Side-chain chemistry of a nanobody against a molybdopterin synthase sulfur carrier subunit

A surface that mixes acidic loops, exposed backbone and nonpolar side chains poses a chemical problem: a binder has to cover the oily parts while compensating each polar group for the water it displaces. Here that surface belongs to the molybdopterin synthase sulfur carrier subunit from Actinomycetota, and the binder is a nanobody. None of these nanobodies has been made or assayed, so all structures and binding outcomes are predictions.

Target sequence: MRVAAAALWVDMAVDGIGLLTGRPAGFDREVSPYTGPMAVLRLFASVRVAAGTGKLNIPGNTVGDVLTAASHKFGDEYAGVAANCRVWLNGESADPADAVTDDDEVALLPPVSGG

Starting nanobody: QVQLQESGGGLVQAGGSLRLSCAASGRTFSTLSLGWYRQAPGKEREFVATIRRTGDTEYADSVKGRFTISRDNAKNTVYLQMNSLKPEDTAVYYCAAYRLVWSDDGGGPIPKGLYWGQGTQVTVSS

Residues are numbered sequentially along each chain, without an antibody numbering scheme. Each round makes a swap in the working design, meaning the best variant so far, and compares the result with it.

1. The first swap is D104I, in the binder's CDR3 loop, where the aspartate forms a salt bridge with target R42. The variant ranks worse, and its position on the target cannot be modelled reliably. Isoleucine has no charge to offer the arginine, so the lost ion pair is the likely cost.

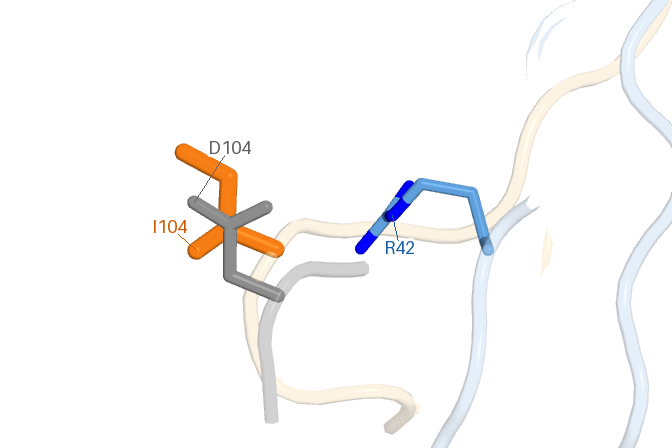
The D104I swap beside target R42, with the old side chain in gray, the new one in orange and the target in blue. In every panel, a dashed line is a polar contact in that particular model; the description keeps to bonds found in a majority of the models.

2. W102P changes a CDR3 tryptophan that lies against target F44, W88, A107 and L109 while its backbone hydrogen-bonds to target R42 and E105. Predicted affinity is far lower, and no trustworthy complex emerges. Proline removes a broad aromatic surface, lacks an amide hydrogen and restricts the backbone, any of which could contribute.

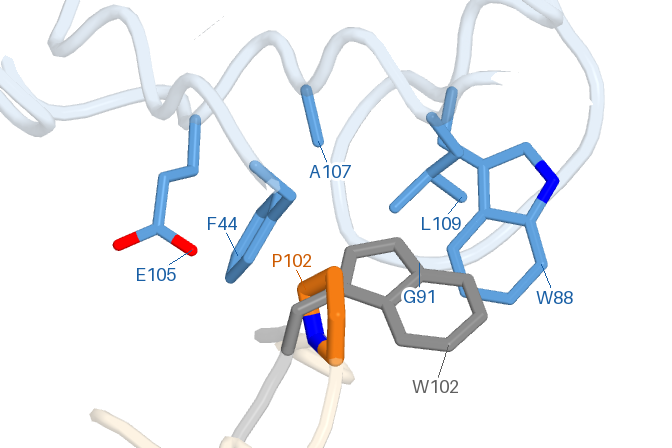
W102P among target F44, W88, G91, E105, A107 and L109.

3. In CDR1, R27D replaces an arginine that is salt-bridged to target D102. This design ranks worse, with its binding geometry left uncertain. A plausible reason is repulsion, since the swap brings a carboxylate toward the target's run of aspartates, D102 to D104.

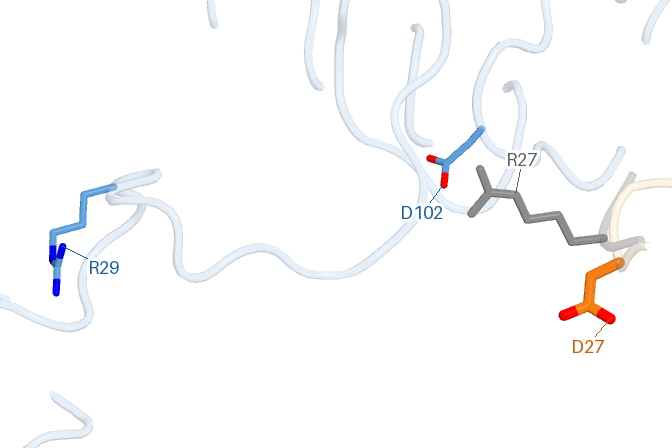
R27D with target R29 and D102.

4. G106F puts phenylalanine in place of a CDR3 glycine that only grazes target F44 and L109. The result ranks far worse and yields no dependable structure. There may be too little room for a ring, or the loop may need a backbone shape that glycine adopts most easily.

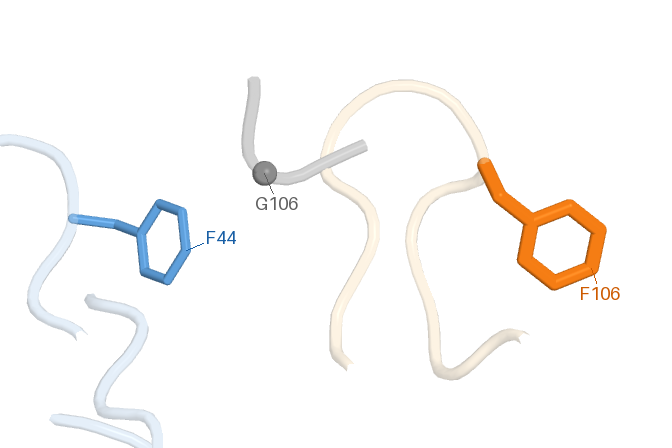
G106F near target F44, with the variant overlaid on the earlier design's pose.

5. R27Q returns to the arginine paired with target D102. Predicted affinity is about the same, so the starting sequence remains the working design. The glutamine makes only faint contact with D102, the binder shifts, and its P109 comes to rest on target G91. The salt bridge therefore looks dispensable, which suggests that the trouble with aspartate here is its negative charge.

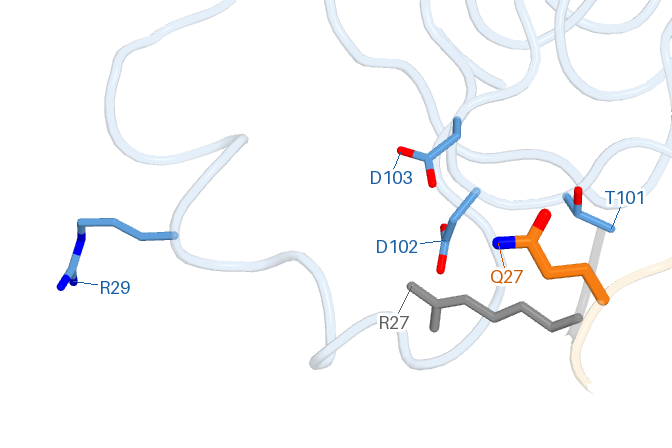
R27Q with target R29, T101, D102 and D103.

6. The CDR3 lysine exchanged in K112W brushes target M1 and R2. With tryptophan, predicted affinity is lower, and the binder cannot be placed with confidence. The lysine's slight contacts do not explain this, though added bulk or lost positive charge might.

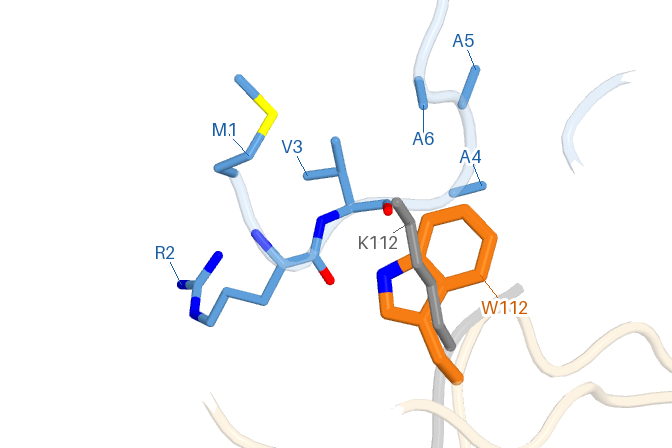
K112W beside target residues M1 through A6, with the variant overlaid on the earlier design's pose.

7. L114A shortens a CDR3 leucine that has no consistent contact with the target. The variant ranks far better and becomes the working design. The alanine has no regular partner either, but the binder repositions: its R99 now lies against target D103 and hydrogen-bonds to the backbone of target D102, while its D56 approaches the like-charged target E92. The benefit seems indirect, perhaps because a smaller side chain lets the loop settle differently.

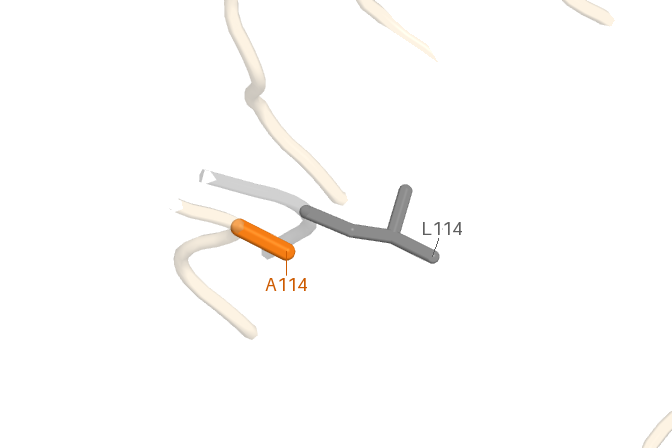
L114A, with no target residue near enough to be drawn.

8. L100I substitutes an isomer for a CDR3 leucine whose main chain hydrogen-bonds to that of target G91. It ranks worse than the working design. Isoleucine keeps the bond and adds packing against G91, but binder P109 loses its own contact there, and the backbone of binder R53 no longer bonds to target E92. Branching next to the main chain may crowd this part of the interface.

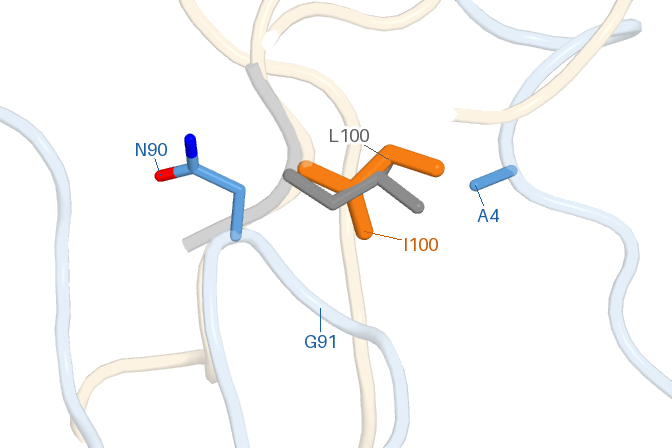
L100I with target A4, N90 and G91, the old binder overlaid on the new pose.

9. P109Q alters the CDR3 proline that rests on target G91. Predicted affinity is higher, and the swap is carried forward. Glutamine touches target M1 as well as G91 and hydrogen-bonds to the G91 backbone, although binder T28 loses contact with target T101. The new bond is a likely source of the gain, since proline has no donor to offer exposed backbone.

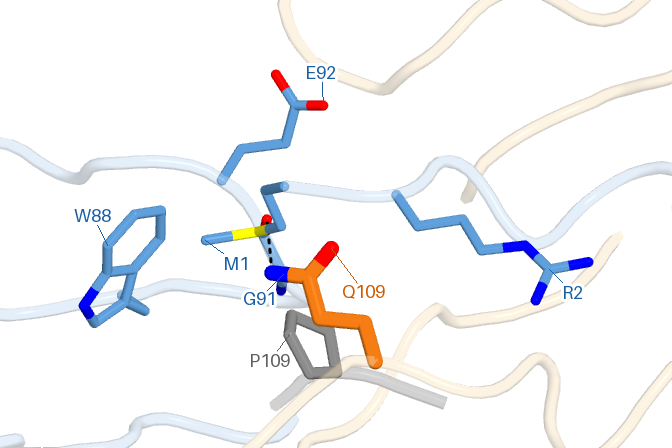
P109Q with target M1, R2, W88, G91 and E92, the old binder overlaid on the new pose.

10. L100F revisits the leucine joined backbone to backbone with target G91. This variant ranks better and takes over as the working design. Phenylalanine preserves the bond and reaches target A5, while binder R52 gains a hydrogen bond to the G91 backbone. Unlike isoleucine, phenylalanine is unbranched at its first side-chain carbon, so it may add nonpolar contact without crowding the main chain.

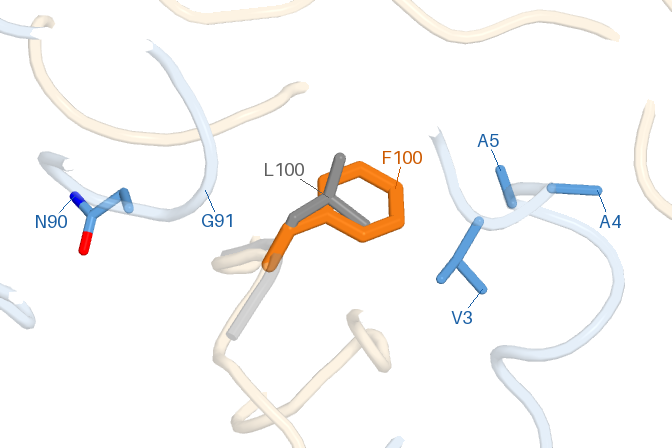
L100F with target V3, A4, A5, N90 and G91.

11. W102I places an aliphatic side chain where tryptophan covers target F44, W88, A107 and L109. Predicted affinity is far lower. Isoleucine meets the same residues and retains the backbone bonds to target R42 and E105. Elsewhere, binder R52 trades its bond to target G91 for a salt bridge with target E92, and binder R53 loses its backbone bond to E92. Touching the same partners need not mean covering them equally well, and both this swap and W102P suggest that the large flat ring matters.

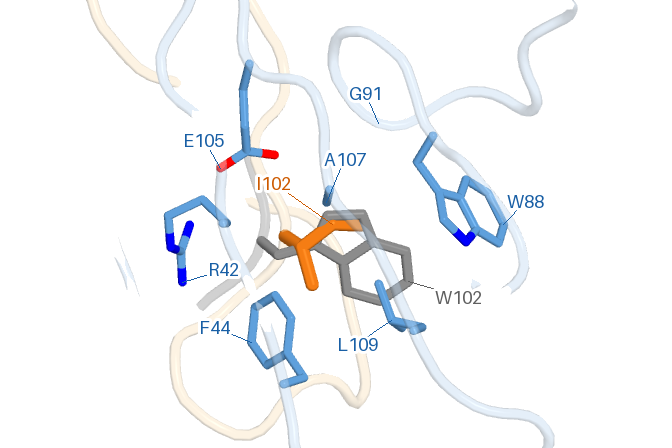
W102I among target R42, F44, W88, E105, A107 and L109.

12. R99L replaces a CDR3 arginine that lies along target N90, D103 and D104, hydrogen-bonds to the backbone of target D102 and D103, and pairs with the charge of target D104. The design ranks far worse. Leucine retains only the N90 contact. The binder shifts, its S33 and R52 engaging target E92 while its T31 lets go of target T101 and its Y37 leaves target A5 and L8. A hydrocarbon probably cannot stand in for the guanidinium group at this acidic loop.

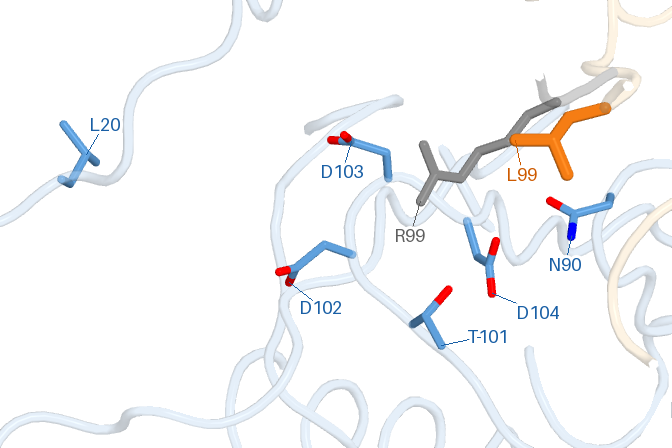
R99L with target L20, N90 and T101 through D104.

13. S103W enlarges a CDR3 serine whose backbone hydrogen-bonds to target R42. Predicted affinity falls steeply, and the modelled complex is too uncertain to interpret. Tryptophan could in principle make the same backbone bond, so the likelier problem is that its bulk disturbs the loop beside binder W102.

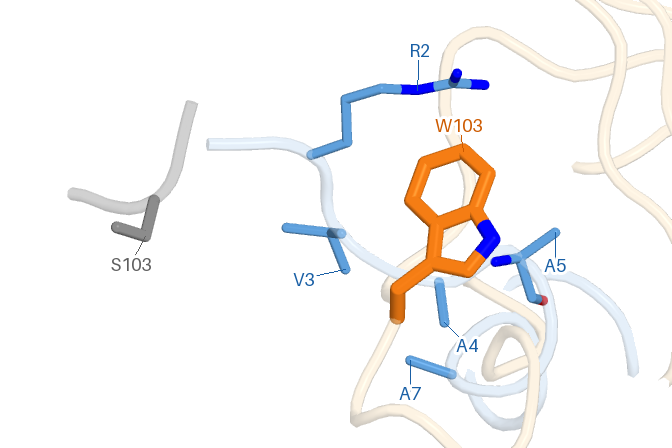
S103W near target R2, V3, A4, A5 and A7, with the variant overlaid on the earlier design's pose.

14. R99S puts a small polar residue in place of the arginine that spans target N90 and D102 to D104. It ranks far worse. Serine, like leucine, holds on to N90 alone. In the shifted complex, binder S33 and K112 gain hydrogen bonds, but binder R27 and T31 lose theirs to target T101, as does binder Y37 to target A5. Since neither an oily nor a polar substitute serves, arginine's reach and charge appear to be what counts.

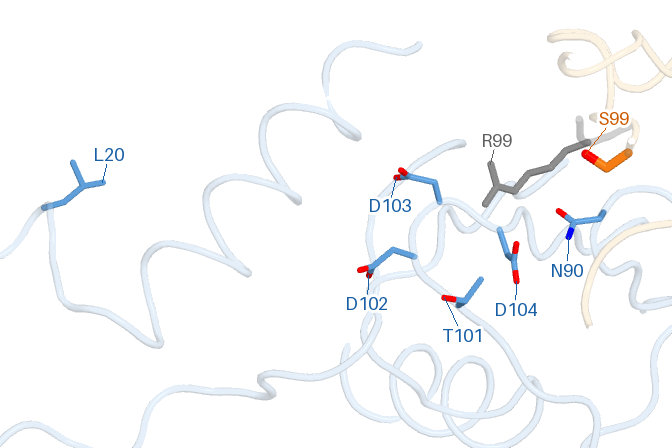
R99S with target L20, N90 and T101 through D104.

15. T31S removes a methyl group from a CDR1 threonine that sits against target D104, hydrogen-bonds to it and to target T101, and bonds through its backbone to target N90. Predicted affinity is far lower. Serine keeps all these bonds but loses the packing against D104, and binder R52 gains a salt bridge with target E92. The methyl may fill a gap or orient the hydroxyl, though the visible change is small for so large a penalty.

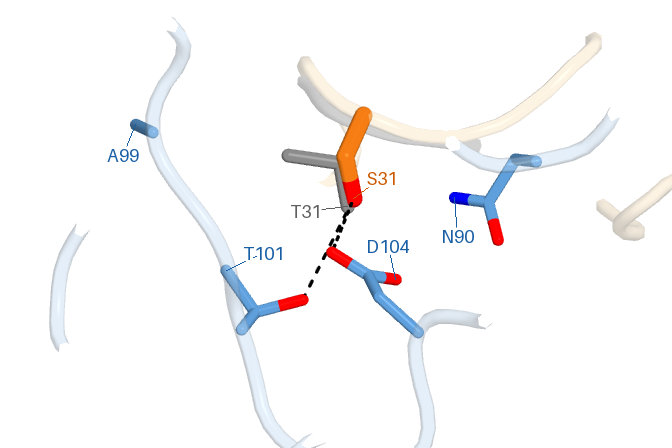
T31S with target N90, A99, T101 and D104.

16. R27Y exchanges the CDR1 arginine, which in the working design hydrogen-bonds to target T101. The tyrosine variant ranks worse. The new residue only skims target T101 and D102, and the binder moves: its R52 pairs with target E92, its Y37 and Y98 leave target L8, and Y37 loses its bond to target A5. Given that glutamine is tolerated in an earlier background, the rigid ring and the displacement may matter more than the missing charge.

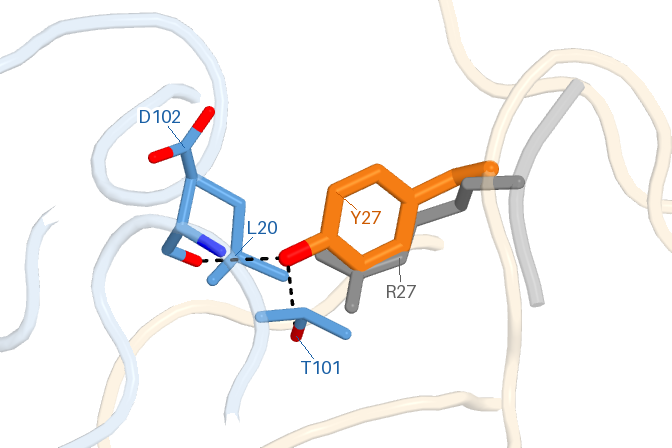
R27Y with target L20, T101 and D102.

17. T31K introduces lysine where threonine engages target N90, T101 and D104. The swap ranks far worse. Lysine forms a salt bridge with target D104 and bonds to the backbone of target A99, but the links to N90 and T101 disappear. As the binder shifts, its R52 pairs with target E92, its R27 releases T101, and its Y37 leaves target A5 and L8. Together with T31S, this suggests a site fitted to threonine's shape, where a complementary charge cannot make up for the wrong size.

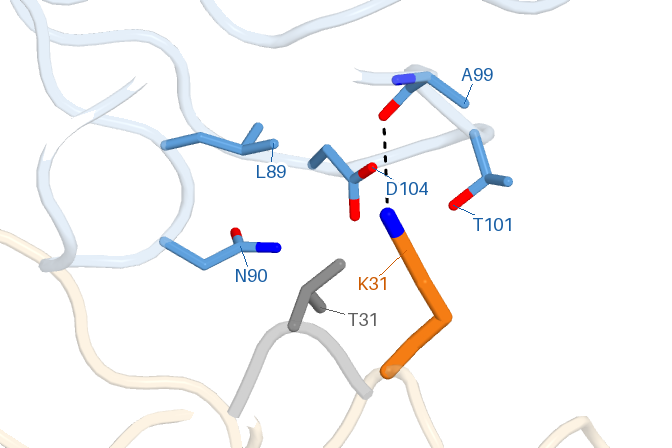
T31K with target L89, N90, A99, T101 and D104.

The best design overall is L100F+P109Q+L114A, which ranks far better than the start and has a confidently predicted interface. In that model, binder A114 does touch the target, at M12.

Final nanobody: QVQLQESGGGLVQAGGSLRLSCAASGRTFSTLSLGWYRQAPGKEREFVATIRRTGDTEYADSVKGRFTISRDNAKNTVYLQMNSLKPEDTAVYYCAAYRFVWSDDGGGQIPKGAYWGQGTQVTVSS

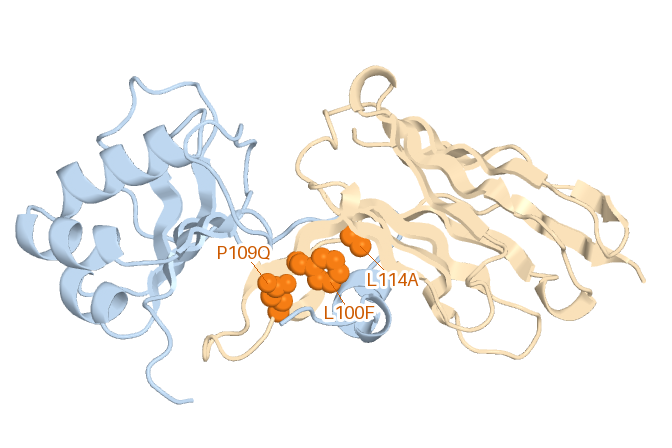
The whole final complex, with the target in pale blue, the binder in pale orange and the side chains that differ from the start as orange spheres.

What does this target want from a binder? The predictions favor an interface carried by W102, R99 and T31 of the nanobody: a broad aromatic ring over target F44, W88, A107 and L109, a long cationic hydrogen-bond donor along the target's acidic D102 to D104 loop, and a threonine, methyl included, beside target T101 and D104. They also favor an acidic side chain at binder position 104, opposite target R42.

Around that core, predicted affinity is higher with phenylalanine at binder position 100, reaching target A5, with glutamine at 109, bonding to the backbone of target G91, and especially with a small alanine at 114. Binder position 27 accepts arginine or, in the starting background, glutamine. Binder R52, R53 and T54 surround target E92 in the model, but no swap tests their contribution.

On the binder, the predictions argue against aspartate or tyrosine at 27, isoleucine at 100, and large aromatic rings at 103, 106 and 112. They also discourage trimming W102 or T31, even when the smaller residue appears to keep most of the same partners.